# Side-chain replacements in a nanobody designed against acylphosphatase

The target is acylphosphatase: MRRIRLVIRGVVQGVGFRYSMQHIARGAGATGWVRNVTNGTVEAEVQGDAAAVETVLDWAAKGPRGGVVDGVSMTEMPTTPDESGFEIRRDA

The starting nanobody, numbered sequentially like the target, is: EVQLQASGGGLVQAGGSLRLSCAASGRTIDGLDVAWFRQAPGKEREFVTAIGPITGRASYTDSVKGRFTISRDNAKNTVYLEMNSLKPEDTAVYYCATAENYIRGGRYRPGSFDYWGQGTQVTVSS

Predicted starting complex, target first:
Amino acid sequence: MRRIRLVIRGVVQGVGFRYSMQHIARGAGATGWVRNVTNGTVEAEVQGDAAAVETVLDWAAKGPRGGVVDGVSMTEMPTTPDESGFEIRRDA
Amino acid sequence: EVQLQASGGGLVQAGGSLRLSCAASGRTIDGLDVAWFRQAPGKEREFVTAIGPITGRASYTDSVKGRFTISRDNAKNTVYLEMNSLKPEDTAVYYCATAENYIRGGRYRPGSFDYWGQGTQVTVSS
């Protein structure tokens, strides 16, 4: 069980990024959240077993068809016990 | 900031083995893509192998598959390259490298890496 914080840069807002990530994360069994940030990035926290987290991370590095991902930064985070779901949060 | 120190090169006969080390400081390696590149005289720096964060999935260039193995030792903050069945065409300066950004597997180009270690010379004689 691992948790990562992601900052995703590029043409990543207004292209369905958050909704696609939610779909991928739920399908992989990952929990956490994703949101747009006013500086133009997408930010997320992703928790799950190593395979689930890697699945979401690999997808995030590619992004949805209409977007362009220029980079993904990641930071290890403490896990959250009993977290369920993968949710889209209010913009920051 | 991360610093990398590559070591373990040397002279070996064809068919022999070497183990290279890439020791990291400033950041733990379990959160990093770490790659080995090599540069033979008169050639461009080329991708050899990489180990990713999270699951530690390894990627290899075709010419080294089955002969080279990359691994990570988190306790020593070090990535290893075990090189077996060495051939004269493996002769090169070997470099380890890492990046701030996550790198998708199979897209390991020199321009994707931010931090480079010093090279270590590997020479394979006939």

All structures and binding outcomes described here are computed predictions rather than measurements.

## Contacts with the target's helix and strands

Round 1 applies I54K+R104W to the starting design, the first incumbent. Binder I54, in CDR2, lies against target A50, V53, E54 and M74 and hydrogen-bonds through its backbone to R2, while binder R104, in CDR3, rests on target A61 and K62. Predicted binding falls sharply. No reliable pose emerges; a charge in a largely nonpolar site or a bulky indole could be responsible.

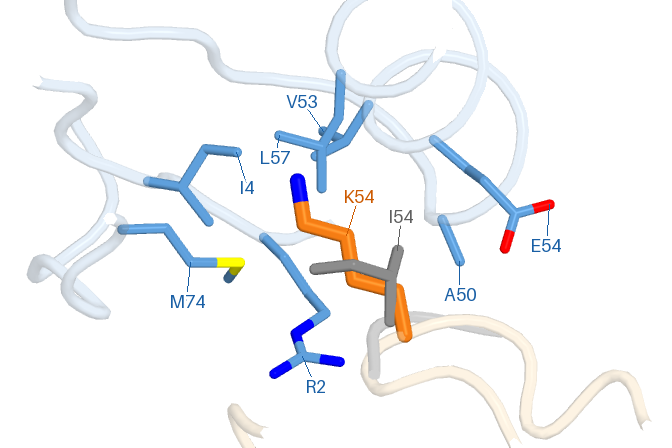
I54K laid onto the earlier design's pose near target R2, A50, V53, E54 and M74, with the old side chain gray, the new one orange and target residues blue. These views use one predicted model apiece and draw its polar contacts as dashes; the discussion ignores those that don't recur across predictions.

Round 2 tests N101L in CDR3, where the asparagine hydrogen-bonds to target R9 and contacts G71 and V72. The computed verdict is destabilizing for binding. Leucine reaches only target S73, and its inability to accept a hydrogen bond from R9 is the likely cost.

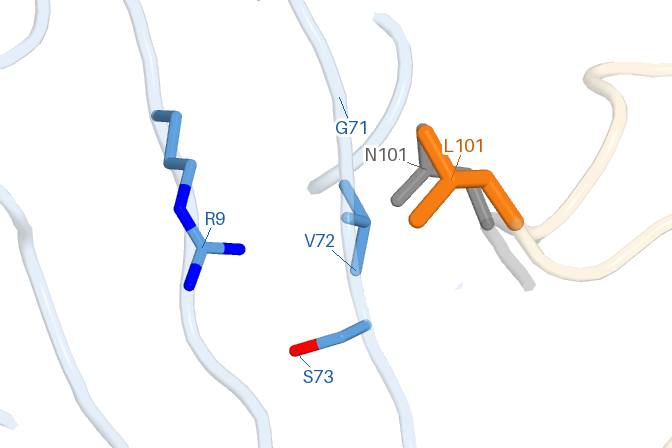
N101L beside target R9, G71, V72 and S73.

Round 3 makes R104Y, replacing the binder arginine that rests on target A61 and K62. With this replacement, binding is expected to stay about level, so the incumbent stands. Tyrosine keeps those contacts and adds target D58, which suggests that the positive charge is dispensable here.

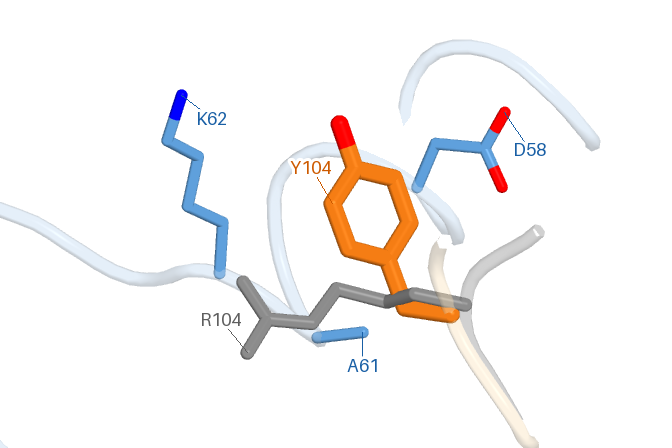
R104Y with target D58, A61 and K62.

Round 4 tests Y102N in CDR3. The tyrosine sits against target L57, D58 and A61 in the helix, hydrogen-bonds to D58, and pairs its backbone with that of strand residue V72. The prediction is for much weaker binding. The variant has no dependable pose, probably because asparagine is too small and polar to fill the space between helix and strand.

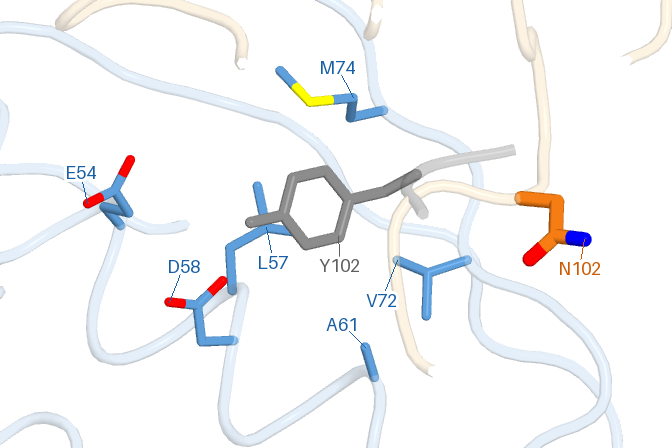
Y102N laid onto the earlier design's pose among target L57, D58, A61 and V72.

## Around target R2, R9 and D58

Round 5 combines R27Y+D30N in CDR1. Binder R27 hydrogen-bonds to the backbone of target M74, and binder D30 only grazes target R2. The pair is predicted to be roughly neutral for binding and is not retained. Neither new residue holds a persistent contact. Binder P53 gains a backbone hydrogen bond to target R2, while binder R57 loses its salt bridge to target D58. The original CDR1 contacts appear to matter little, although gains and losses may offset each other.

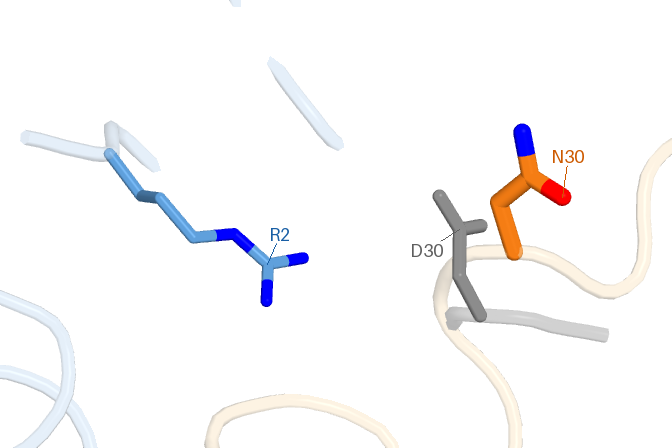
D30N near target R2.

Round 6 tests N101W, replacing the binder asparagine that meets target R9, G71 and V72. If it is applied, modelled binding drops steeply. No credible pose is found. Tryptophan, like leucine, offers target R9 no good acceptor, and its bulk may also crowd the strand.

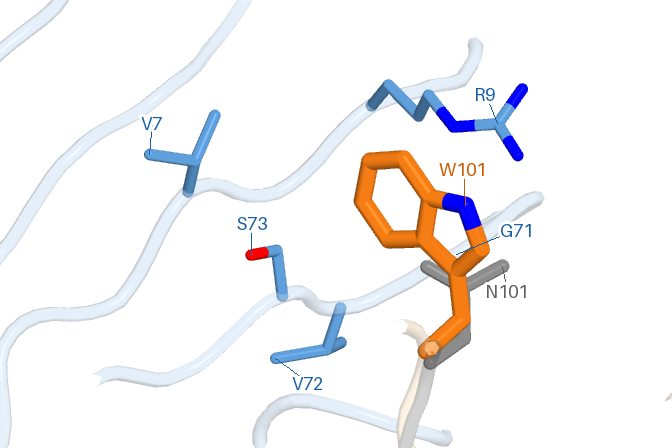
N101W with target V7, R9, G71, V72 and S73.

Round 7 introduces G52R+N101E. Binder G52, in CDR2, has no lasting target contact, and binder N101 still meets target R9, G71 and V72. Here the prediction is for much stronger binding, and the variant becomes the incumbent. Binder R52 forms a salt bridge to target D58, which binder R57 gives up. Binder E101 forms another to target R9 and lies along G71, V72 and S73. Binder I54 shifts from target E54 and M74 toward R2 and I4, and binder Y102 gains target M74. Charge complementarity is the plausible explanation, but neither replacement can be credited alone.

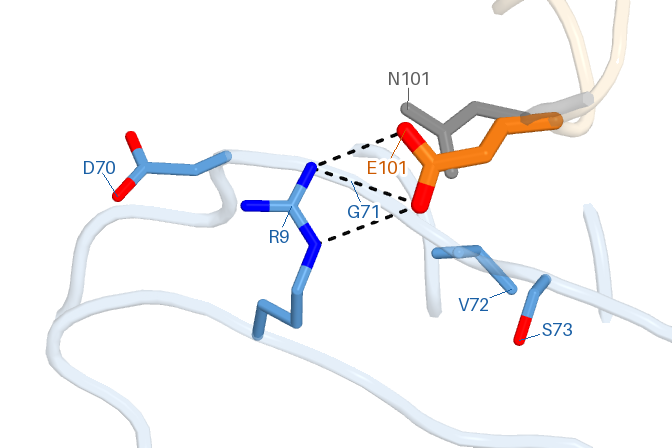
N101E beside target R9, G71, V72 and S73.

## The three loops and the helix face

Round 8 makes T55S in CDR2 of the new incumbent. The threonine leans on target A50 and E54 and hydrogen-bonds to the latter. The computed effect on binding is about neutral, and threonine stays. Serine loses the packing but preserves the hydrogen bond, so the methyl group seems to contribute little.

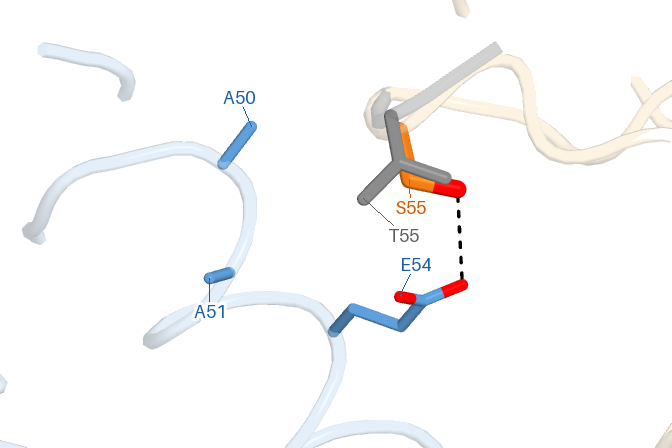
T55S with target A50, A51 and E54.

Round 9 tests I54Q, where the binder isoleucine now contacts target R2, I4, A50 and V53. With glutamine, binding is expected to go down. The new residue hydrogen-bonds to target R2 and touches A50, V53, E54 and L57, but leaves I4. Binder P53 gains a backbone hydrogen bond to target R2 and loses M74. The added polar bonds apparently do not repay placing an amide in a mostly nonpolar site.

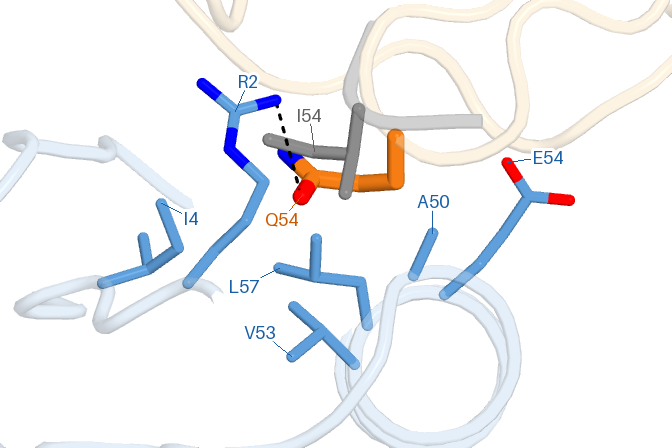
I54Q among target R2, I4, A50, V53, E54 and L57.

Round 10 combines T55W+Y102F. Binder T55 meets target A50 and E54; binder Y102 contacts target L57, D58, A61, V72 and M74, with hydrogen bonds to D58 and the V72 backbone. Predicted binding is far weaker. No trustworthy pose results. Both replacements remove a hydroxyl and tryptophan adds much bulk, so the importance of the tyrosine hydroxyl itself remains unresolved.

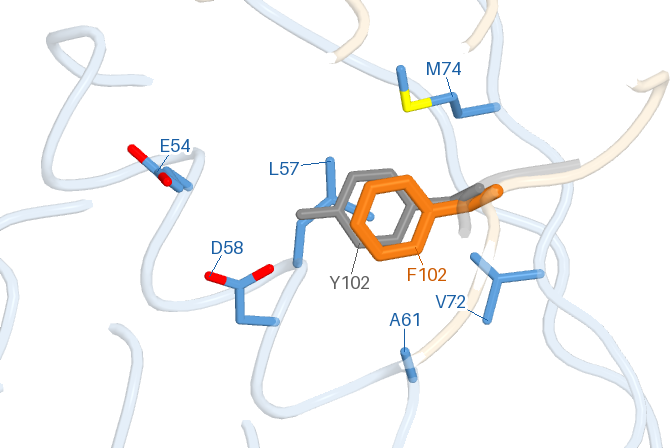
Y102F with target L57, D58, A61, V72 and M74.

Round 11 applies D30P+R52L. In this incumbent, binder D30 forms a salt bridge with target R2 while lying near the like-charged E76, and binder R52 pairs with target D58. The computed verdict is strongly destabilizing. The nanobody adopts a different pose, with P30 against target A61, V69, G71 and V72, and L52 against target D58. The lost salt bridges may have helped orient it, though proline could also reshape CDR1.

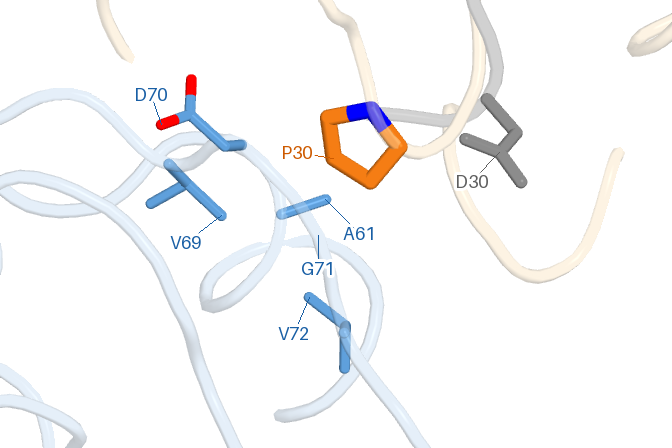
D30P near target A61, V69, G71 and V72, with the old binder laid onto the new pose.

Round 12 tests Y102M+R104I, replacing the binder tyrosine that spans target helix and strand and the arginine on target A61 and K62. If both are applied, modelled binding declines markedly. Methionine retains target L57 and V72, including the backbone bond, but loses D58, A61 and M74; isoleucine touches target G71 instead of the helix. Binder I54 and T55 both leave target A50, and T55 loses its hydrogen bond to target E54. The hold on the helix seems to loosen across both loops, through either replacement or both.

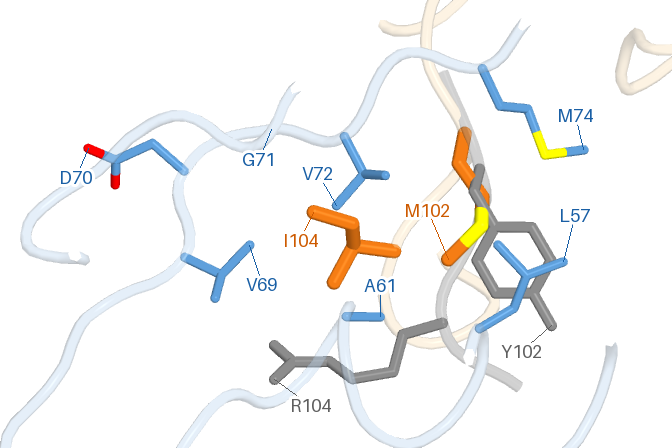
Y102M+R104I with target L57, A61, G71, V72 and M74.

Round 13 makes T55I, removing the binder threonine that contacts target A50 and bonds to E54. The prediction is for weaker binding. Isoleucine touches both residues but cannot form the hydrogen bond, and binder Y102 loses target M74. Set against serine, this suggests that the hydroxyl matters more than the packing.

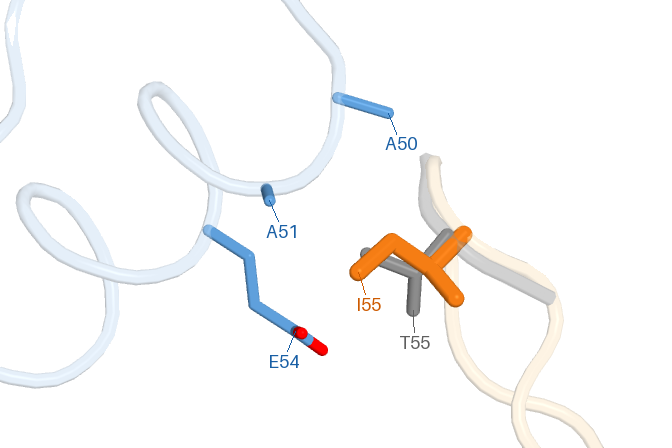
T55I beside target A50, A51 and E54.

Round 14 tries T55N at the same binder threonine, next to target A50 and E54. This replacement is predicted to be strongly destabilizing. Asparagine still hydrogen-bonds to target E54 but loses the packing, and binder R57 loses its salt bridge to that glutamate. Binder I54 trades target R2 for L57, while binder P53 gains a backbone bond to target R2. A hydrogen bond alone thus seems insufficient, and the longer amide may displace the loop where a compact hydroxyl does not.

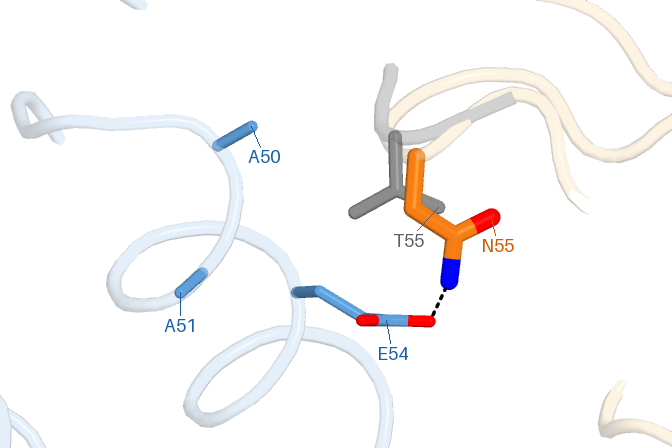
T55N beside target A50, A51 and E54.

## Near target I4, D58 and M74

Round 15 tests G105A in CDR3, where the glycine only brushes target D58. With alanine, binding is expected to go up, and the variant becomes the incumbent. The contact remains just as slight and does not explain the gain; alanine might restrain the loop in a useful conformation.

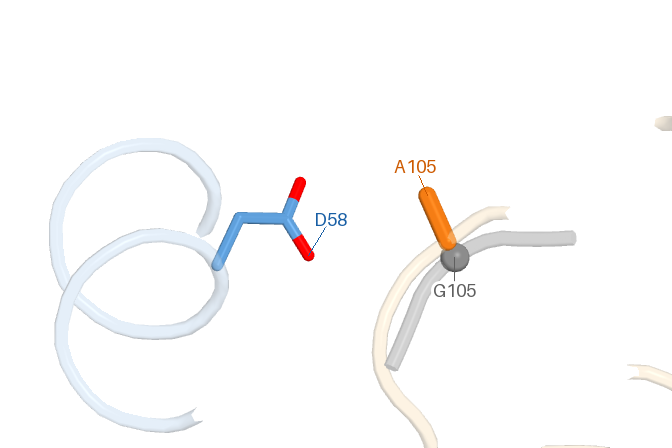
G105A near target D58.

Round 16 applies I54E to this incumbent, in which the binder isoleucine contacts target R2, I4 and A50. Predicted binding is much weaker. The glutamate loses those contacts, touches target L57 and lies close to the target's own E54. Binder P53 loses target M74, while binder Y102 gains packing against target V72. Charge repulsion, added to the loss of nonpolar contact, would explain why it fares worse than glutamine did.

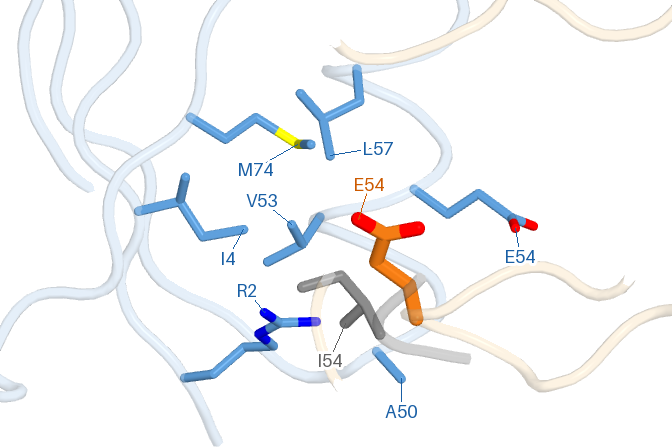
I54E among target R2, I4, A50, E54 and L57.

Round 17 tests G31L in CDR1, where the glycine makes only faint contact with target M74. The computed verdict is stabilizing for binding, and the replacement is kept. Leucine lightly touches target R2, I4, M74 and E76, while binder R52 loses a salt bridge it had been making to target E54. Covering the nonpolar I4 and M74 may help, but such weak contacts do not establish the cause.

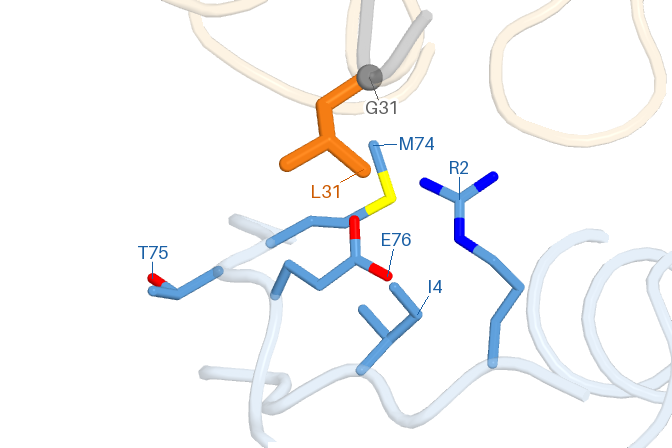
G31L with target R2, I4, M74 and E76.

## What the predictions favor

The best design carries G31L+G52R+N101E+G105A. It is predicted to bind far better than the starting nanobody, and its interface is modelled with confidence.

Its sequence is: EVQLQASGGGLVQAGGSLRLSCAASGRTIDLLDVAWFRQAPGKEREFVTAIRPITGRASYTDSVKGRFTISRDNAKNTVYLEMNSLKPEDTAVYYCATAEEYIRAGRYRPGSFDYWGQGTQVTVSS

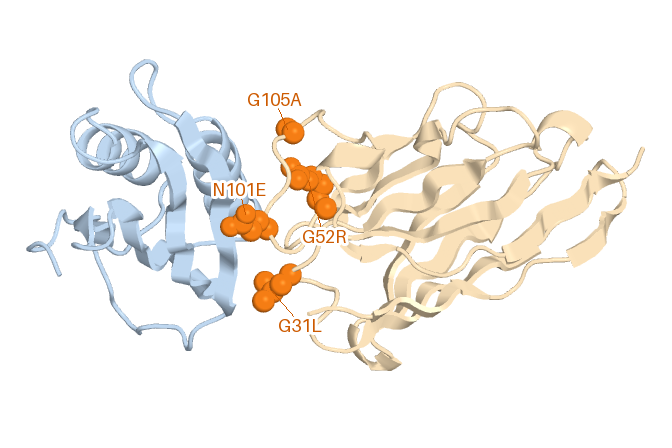
The whole final complex, with the target pale blue, the binder pale orange and side chains that differ from the start shown as orange spheres.

The predictions favor nonpolar contact between the target's helix and strands, bordered by complementary charges. Binder Y102 is central, covering target L57, A61 and M74 and bonding to D58 and the V72 backbone. Binder position 54 favors a hydrophobic residue such as isoleucine against target I4 and A50, with P53 alongside on target M74. Binder position 55 favors threonine or serine, a small hydroxyl donor to target E54.

Around this core, binder R52 and R57 pair with target D58 and E54 respectively, and binder E101 and D30 with target R9 and R2, although the benefits of R52 and E101 are seen only together. Binder position 104 accepts arginine or tyrosine over target A61 and K62. Leucine at binder position 31 and alanine at 105 are preferred to glycine despite making little contact.

The predictions argue against polar or acidic residues at binder position 54, an amide or a purely nonpolar side chain at 55, hydrophobic residues facing target R9 from 101, and a small polar residue in place of the tyrosine at 102.